# Substitutions in a minibinder against an OmpA-like domain

The binder covered a surface made up of a helix, neighboring strands and loops on an OmpA-like domain-containing protein from Hyphomicrobiales. An 86-residue minibinder, it met this surface mainly with its own strands. All structures and binding effects described here were computed, and none was measured.

Target sequence: MREAIQATDIFFYSGKAVPGSEQMPVLDRLADQIKEFAKNARKSGVTARFMLTGHADAMGRETANVSISAARAETVRALLNKRGVAPELLLVRGAGTFEPVVPENSRTGSSTNRRVSITVTLE

Starting binder sequence: MLDIEINFYGEKKDEKRGILYFLLEERYKGKPGHLFLAEVTKKGKITIYFALKSEPKDPEKRAVYEEAKKLMIEKIKKNPEYKKFL

Predicted starting complex, target first:
Amino acid sequence: MREAIQATDIFFYSGKAVPGSEQMPVLDRLADQIKEFAKNARKSGVTARFMLTGHADAMGRETANVSISAARAETVRALLNKRGVAPELLLVRGAGTFEPVVPENSRTGSSTNRRVSITVTLE
Amino acid sequence: MLDIEINFYGEKKDEKRGILYFLLEERYKGKPGHLFLAEVTKKGKITIYFALKSEPKDPEKRAVYEEAKKLMIEKIKKNPEYKKFL
């Protein structure tokens, strides 16, 4: 379950901090996985936290890239909260263009960098 | 007592604009936390941006935020890439 959560990405259109409607089933499944994982971790005496990291493709000044990447993470947090994920489980941050999945100079690959990724930590 | 650790997450140059960027991670009480963007000009001016929508308002979280910014500036000034960029 941890691996499935961490393998999930939520994708965005250029310049948008709200994901398209096609991402909502992915968010539904992710919310259920997070709630189940957190419940099971708690039964084992461990607290699970979920870091939502926003990403951007390389566009203009890095301050703008970090800003939209953070906004993406915040939007996903809000969408997960609507789906019953407790607010204290979720941390958000924006990584700008610092963690590309595909090289930033790739003509066809830069859209896959417009995403929110999830990291699970155990406390 | 504030238990803050600052780590460099990454660095990038924008040569066309003459700007050096650092991305920094703040860890509070050993837990992974927020990322901050530092923008460094050729004159050595360091501006720290918090990427979230608003700065924390809670007094304890605000104190951590302000201390973290101080530590980030100190750490950047000692970084070899900062010195080379100037």
């Amino acid at each position: 379950m941890r691996e499935a959560i961490q393998a999930t990405d939520i994708f965005f259109y250029s310049g948008k901090a709200v994901p398209g409607s096609e991402q909502m089933p992915v968010l539904d499944r992710l919310a259920d996985q997070i709630k189940e994982f957190a419940k099971n971790a708690r039964k084992s005496g461990v607290t699970a936290r979920f870091m939502l990291t926003g990403h951007a493709d390389a566009m203009g000044r890095e301050t703008a890239n970090v800003s939209i990447s953070a906004a993406r993470a915040e939007t996903v947090r809000a969408l997960l909260n609507k789906r019953g994920v407790a607010p204290e489980l979720l941390l958000v941050r924006g990584a700008g263009t610092f963690e590309p999945v595909v090289p930033e100079n790739s003509r066809t690959g830069s859209s896959t960098n417009r995403r929110v990724s999830i990291t699970v930590t155990l406390e | 007592m504030l238990d803050i650790e600052i780590n460099f997450y990454g660095e990038k140059k924008d040569e066309k604009r003459g700007i050096l960027y650092f991305l920094l991670e703040e860890r509070y009480k050993g837990k992974p936390g927020h990322l901050f963007l530092a923008e460094v000009t050729k004159k050595g001016k360091i501006t720290i941006y918090f990427a979230l929508k608003s700065e924390p308002k809670d007094p304890e979280k605000r104190a951590v935020y302000e201390e973290a910014k101080k530590l980030m500036i100190e750490k950047i000034k000692k970084n070899p890439e900062y010195k080379k960029f100037l």

Each trial was built on and compared with the template, meaning the best design up to that point. All substitutions were in the binder.

## Trial 1: Y9F and L52M

Y9, in the binder's first strand, hydrogen-bonded to and rested against target E99, while loop residue L52 grazed target A70, E74 and V92. Predicted binding was essentially unchanged, and the template was kept. F9 lay against target E99 and V101, and M52 against E74, V92 and R93. Either the lost hydrogen bond mattered little or the added packing offset it.

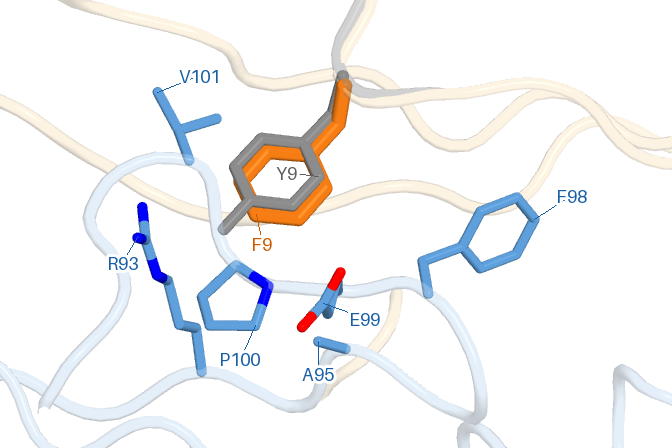
Y9F near target E99 and V101, with the old side chain in gray, the new one in orange and target residues in blue. Here and below, any dashes link polar atoms that lie close in one sampled model; only those that persist from model to model count as bonds in the text.

## Trial 2: G10F and A51N

G10, in the first strand, lightly touched target F98, and loop residue A51 skimmed target V66 and A70. The modelled interaction got weaker. F10 reached target F98 and E99, while N51 met R93 and G94 and hydrogen-bonded to the G94 backbone. Binder L35 lost target A95, so the larger side chains may have disturbed existing packing.

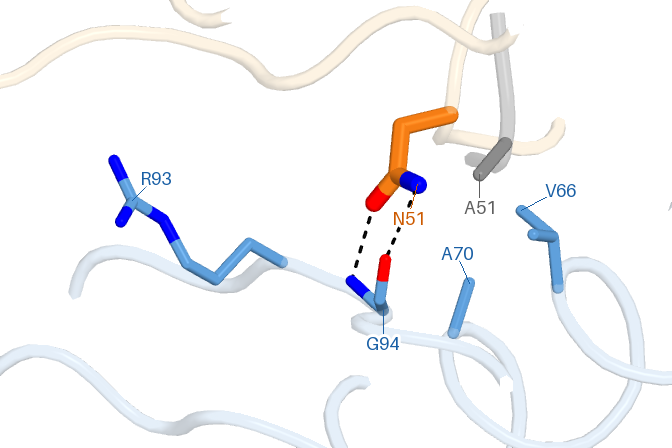
A51N with target V66, A70, R93 and G94.

## Trial 3: K12Y, E25D and G33R

K12, in the first strand, hydrogen-bonded to target T97, including its backbone, and lay against F98. Second-strand E25 formed a salt bridge with target R93, and third-strand G33 sat at the edge of M51 and R93. A large predicted loss followed, and the binder could not be placed reliably. Tyrosine cannot reproduce lysine's flexible, charged tip, and aspartate shortens the reach to R93, so several causes were plausible.

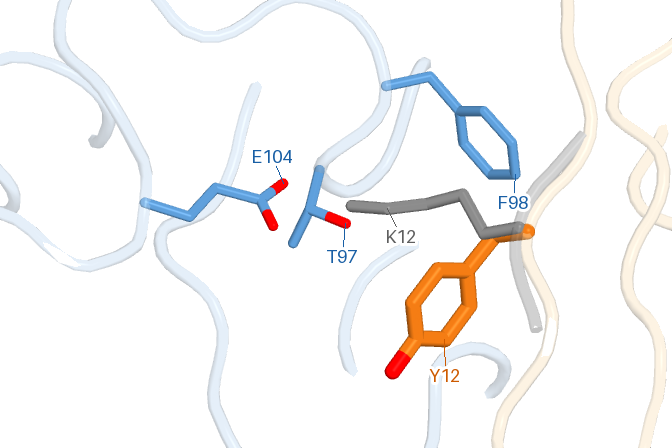
K12Y overlaid on the template's pose, beside target T97, F98 and E104.

## Trial 4: Y21R and A51S

Y21, in the second strand, rested on target E62 and hydrogen-bonded to its backbone; A51 lay loosely by target V66 and A70. Predicted affinity held about level, leaving the template in place. R21 still covered E62 without the hydrogen bond, S51 made only faint contacts, and binder R17 lost its contact with the like-charged target R61. A long cationic side chain beside a glutamate may have been an adequate stand-in for the ring.

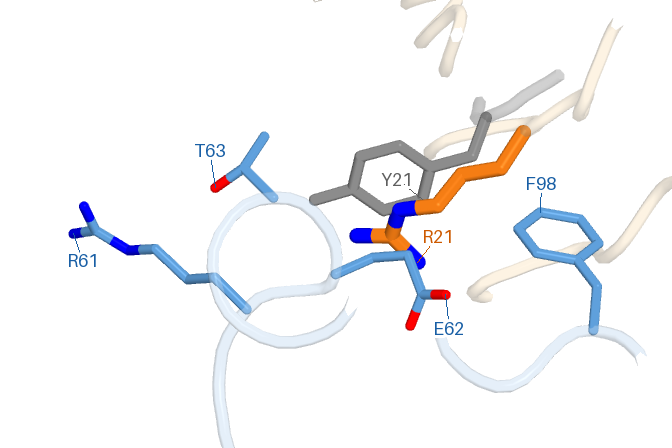
Y21R with target R61, E62, T63 and F98.

## Trial 5: R17S, I19V and L23F

Loop residue R17 pressed against target R61 despite their shared charge. In the second strand, I19 brushed R61 and L23 sat on target A95 and F98. Predicted binding was reduced. S17 and V19 had no stable contacts, and F23 touched target E62 and F98. Binder Y9 gained F98 and the G33 backbone bonded to R93, but K12 and Y21 lost their hydrogen bonds to the target backbone and L37 lost F98. The bulkier ring may have shifted its neighbors.

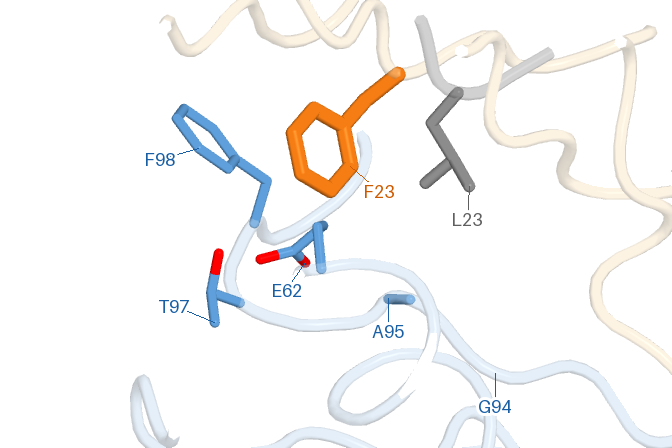
L23F with target E62, A95 and F98.

## Trial 6: K12S, R17K and E39D

K12 held target T97 and F98, R17 adjoined target R61, and third-strand E39 formed a salt bridge with R61. Predicted affinity fell sharply, and no dependable binding mode emerged. Although positions 17 and 39 kept their charges, all the new side chains were shorter, which suggested that reach mattered.

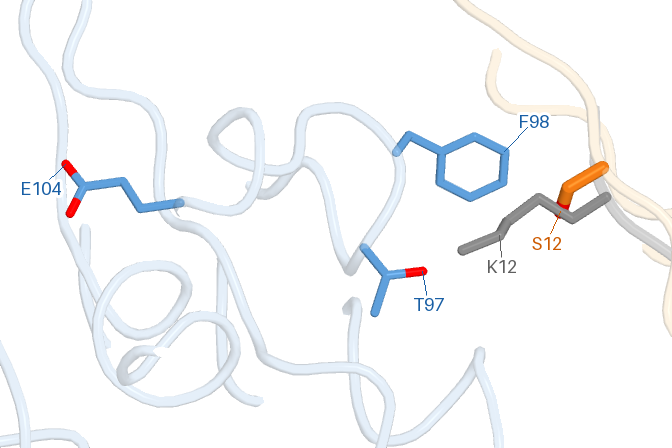
K12S beside target T97, F98 and E104.

## Trial 7: R17N, Y21F and A51I

R17 leaned on target R61, Y21 bonded to the target E62 backbone, and A51 was marginally in touch with target V66 and A70. The result was a predicted loss. N17 made no steady contact, F21 stayed on E62 without a hydroxyl, and I51 met target V66 and S67. Since trial 4 had tolerated losing both the E62 hydrogen bond and the R61 contact, those losses alone did not explain the outcome.

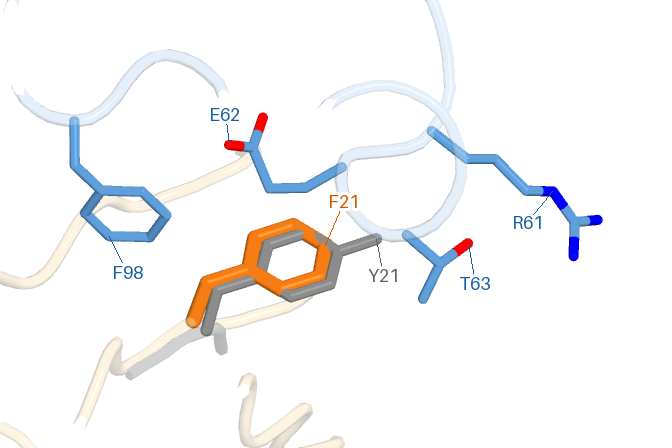
Y21F with target R61, E62, T63 and F98.

## Trial 8: E11K, F22K and E39K

Strand residues E11 and F22 only grazed target F98, whereas E39 paired with target R61. The modelled interaction became much weaker, with no reliable pose. Charge reversal at position 39 would replace attraction to R61 with repulsion, although the other lysines could also have contributed.

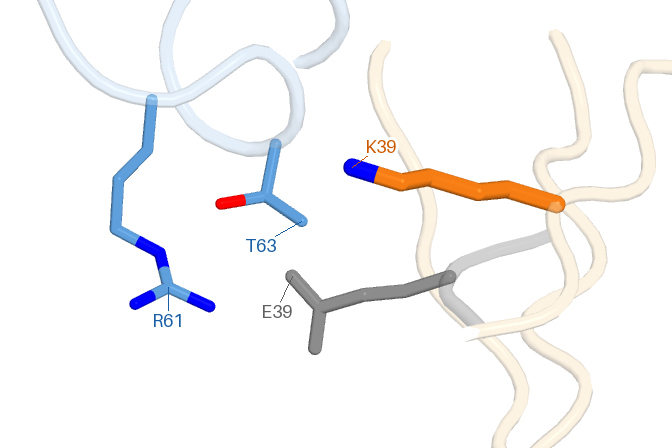
E39K overlaid on the template's pose, near target R61 and T63.

## Trial 9: R17L and Y21D

R17 lay against target R61, and Y21 covered and hydrogen-bonded to target E62. Predicted binding was greatly reduced, and the binder's placement became uncertain. Aspartate would put a short, negative side chain beside E62, plausibly a poorer match than tyrosine or arginine, but R17L was not tested separately.

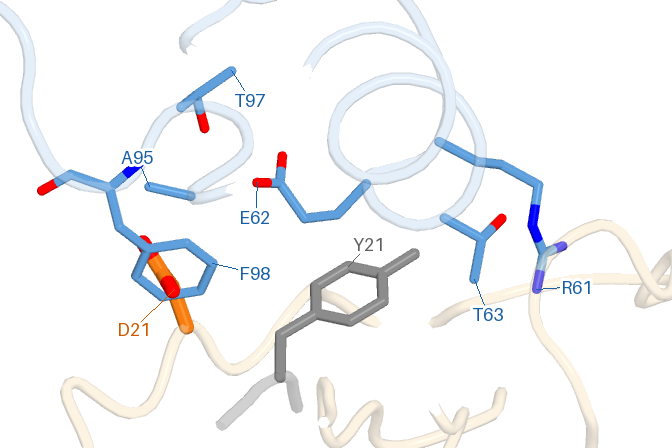
Y21D overlaid on the template's pose, near target R61, E62 and T63.

## Trial 10: R17Y, L37M and L52I

L37, in the third strand, nestled among target E62, T63, V66 and F98. R17 touched target R61, and L52 skimmed A70, E74 and V92. Predicted affinity dropped steeply. M37 kept the helix contacts but lost F98, Y17 found no steady partner, and I52 met target V92 and R93. Binder Y21 also lost its bond to the E62 backbone. Leucine's branched shape may have been needed to span the helix and F98.

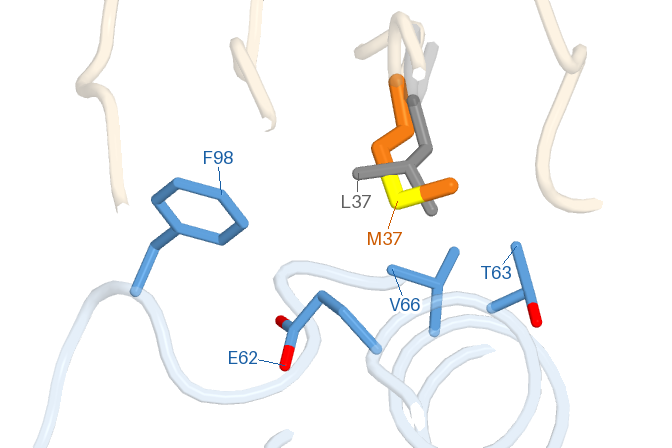
L37M among target E62, T63, V66 and F98.

## Trial 11: L37Y and A51V

L37 bridged the target helix and F98, while A51 lay just within reach of target V66 and A70. This pair produced a large predicted loss. Y37 stayed on the helix and hydrogen-bonded to the target T63 backbone, and V51 contacted V66 and G94. Position 37 again lost F98 and binder Y21 its hydrogen bond, suggesting that a new polar contact could not make up for a poorer fit.

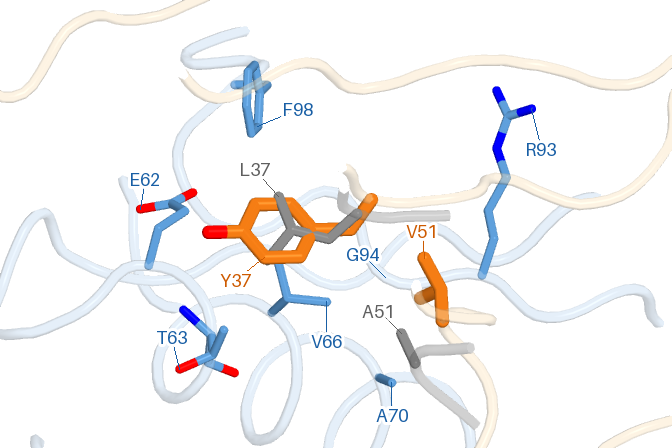
L37Y and A51V with target E62, T63, V66, G94 and F98.

## Trial 12: K12W and Y21N

K12 hydrogen-bonded to target T97, and Y21 to the backbone of target E62. Predicted binding was far weaker, and no trustworthy pose was found. Tryptophan lacks lysine's amino group and asparagine would cover less of E62, so either change could have been responsible.

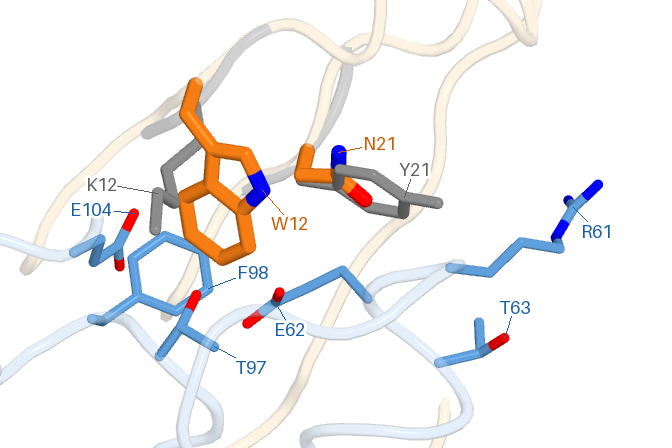
K12W and Y21N overlaid on the template's pose, near target E62, T97 and F98.

## Trial 13: Y9N and L52I

Y9 bonded to target E99, and L52 made glancing contact with target A70, E74 and V92. Predicted binding stayed about the same, and the template stood. N9 scarcely reached E99, while I52 settled on V92. Both positions appeared tolerant, making L52I an unlikely main cause of the loss in trial 10.

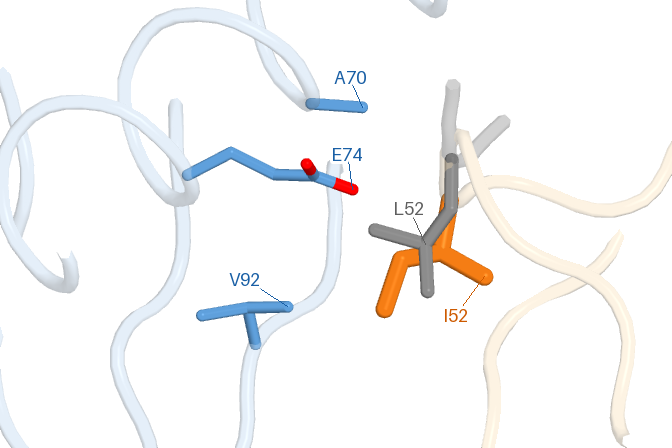
L52I with target A70, E74 and V92.

## Trial 14: Y21F and L23F

Y21 engaged target E62, and L23 rested on target A95 and F98. Predicted affinity fell a long way, leaving the binding mode unresolved. Each substitution had already appeared in a variant with weaker predicted binding. Together they removed a hydroxyl and added bulk on the same strand, which may have spoiled its fit.

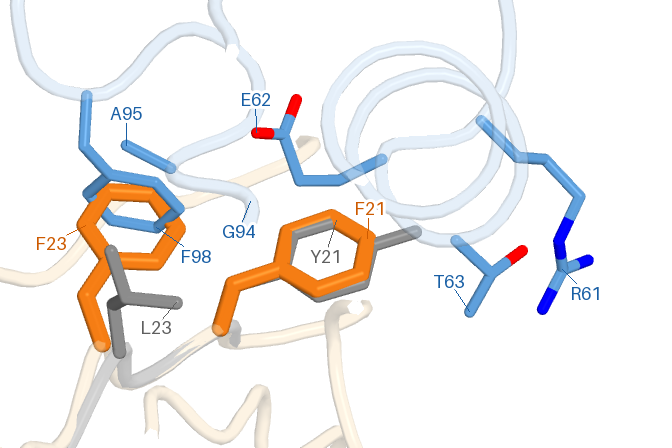
L23F and Y21F overlaid on the template's pose, near target E62, A95 and F98.

## Trial 15: K31I and L35K

In the third strand, K31 just reached target E123, and L35 lay across target R93 and A95. The modelled interaction weakened greatly, and no pose was convincing. Lysine at 35 would bring positive charge to a packing site beside R93, while isoleucine at 31 would remove any attraction to E123.

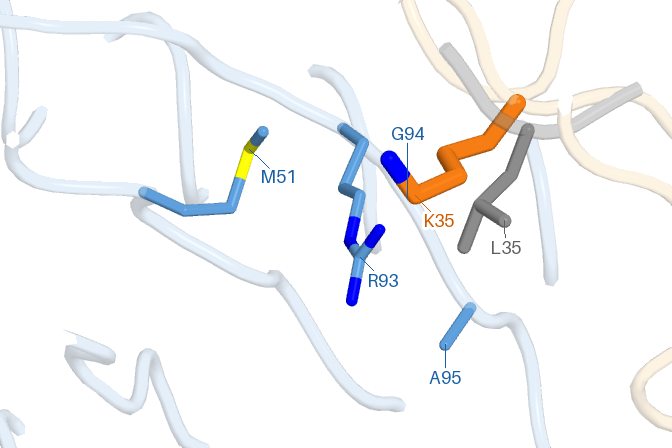
L35K overlaid on the template's pose, near target R93, G94 and A95.

## Trial 16: K12Y, I19M and F22E

K12 engaged target T97 and F98, while I19 and F22 lightly touched target R61 and F98, respectively. There was a large predicted loss, with no well-defined pose. Every replacement of K12 had ended this way, which pointed to a need for lysine, although none was made alone.

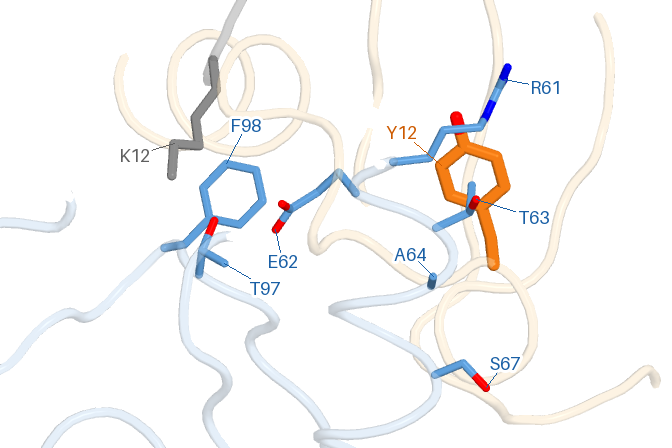
K12Y overlaid on the template's pose, with target residues including T97 and F98.

## Trial 17: Y49F and I76V

Y49, in the fourth strand, rested on target T63, and I76, in the binder's helix, had no stable target contact. Predicted binding was improved, and this variant became the template. F49 touched both T63 and V66, binder L52 gained target E74, and V76 stayed out of the interface. A less polar ring may have suited the helix surface, though an indirect effect of I76V could not be excluded.

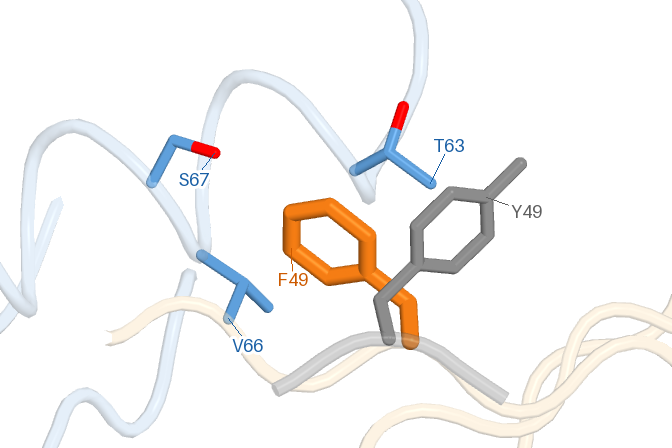
Y49F beside target T63, V66 and S67.

## Trial 18: L37A and L52K

In the new template, L37 contacted target E62, T63, V66 and F98, and L52 lay on target E74 and V92. Predicted binding was much weaker. A37 retained only V66, and K52 had no steady contact. Binder P32 gained target M51 and L35 gained G94, but these apparently did not replace the packing of the leucines.

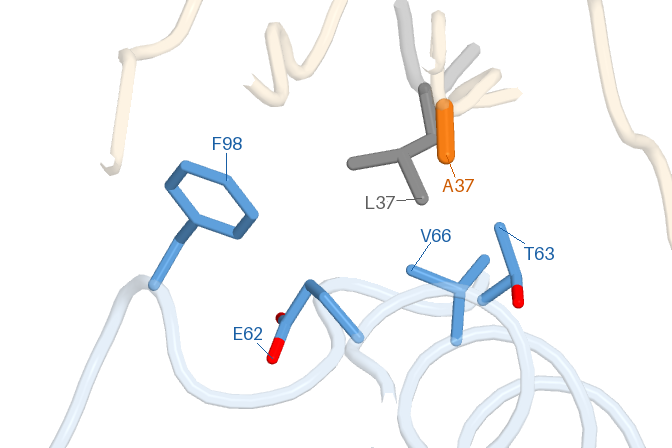
L37A among target E62, T63, V66 and F98.

## Trial 19: Y9H, F50W and A51P

In this template, Y9 touched and hydrogen-bonded to target R93 and E99. Loop residue F50 had no steady target contact, and A51 rested on target V66. Predicted affinity rose, and all three substitutions were carried forward. H9 bonded to E99, P51 stayed on V66, and W50 remained off the target. The backbones of binder G33 and K53 gained hydrogen bonds to target R93 and E74, respectively. Proline may have stiffened the loop favorably, but no substitution was isolated.

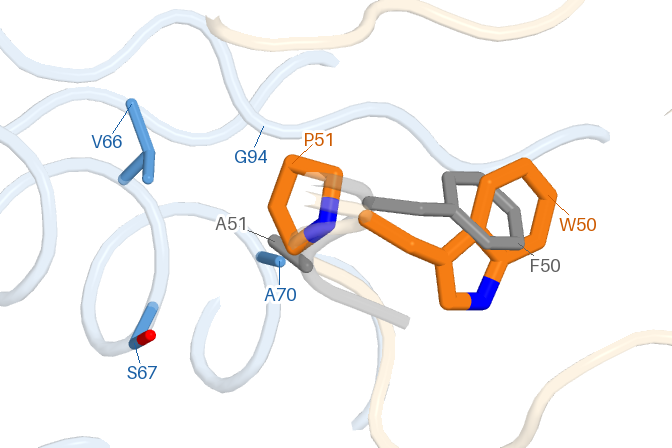
A51P and F50W near target V66, S67, A70 and G94.

## The resulting design

The best design was that of trial 19, carrying Y9H, Y49F, F50W, A51P and I76V. Its predicted binding was far stronger than that of the starting binder, and its interface was modelled with confidence.

Final binder sequence: MLDIEINFHGEKKDEKRGILYFLLEERYKGKPGHLFLAEVTKKGKITIFWPLKSEPKDPEKRAVYEEAKKLMIEKVKKNPEYKKFL

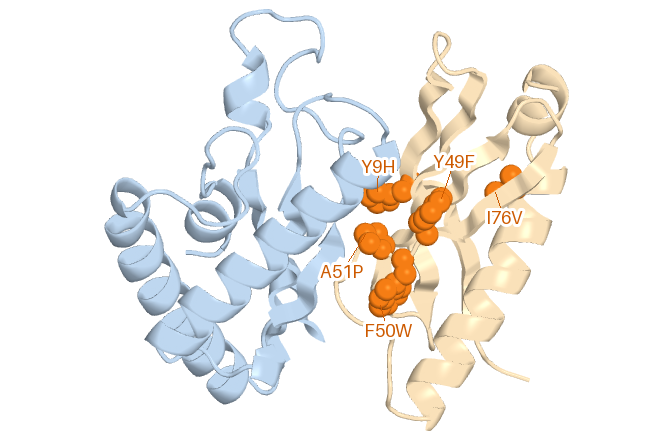
The whole final complex, with the target in pale blue, the binder in pale orange and side chains that differ from the start as orange spheres.

## What the predictions favored on this target

The predictions favored a leucine core, with binder L23 on target A95 and F98, L35 on R93 and A95, and L37 between the helix and F98. Around it they favored long, complementary charges: binder K12 at target T97 and, in the final model, E104; E25 at R93; K31 at E123; and E39 at R61. Position 21 suited tyrosine or arginine against target E62.

The predicted gains came with nonpolar F49 and P51 against target T63 and V66, alongside other substitutions. Position 9 accepted varied side chains, and position 52 accepted leucine, isoleucine or methionine.

The predictions argued against reshaping or charging the core leucines, replacing K12, shortening or reversing the acidic side chains, and placing short polar residues at position 21. Variants replacing R17 also all had weaker predicted binding, for reasons its contacts did not explain. Because every trial combined substitutions, these preferences remained inferences.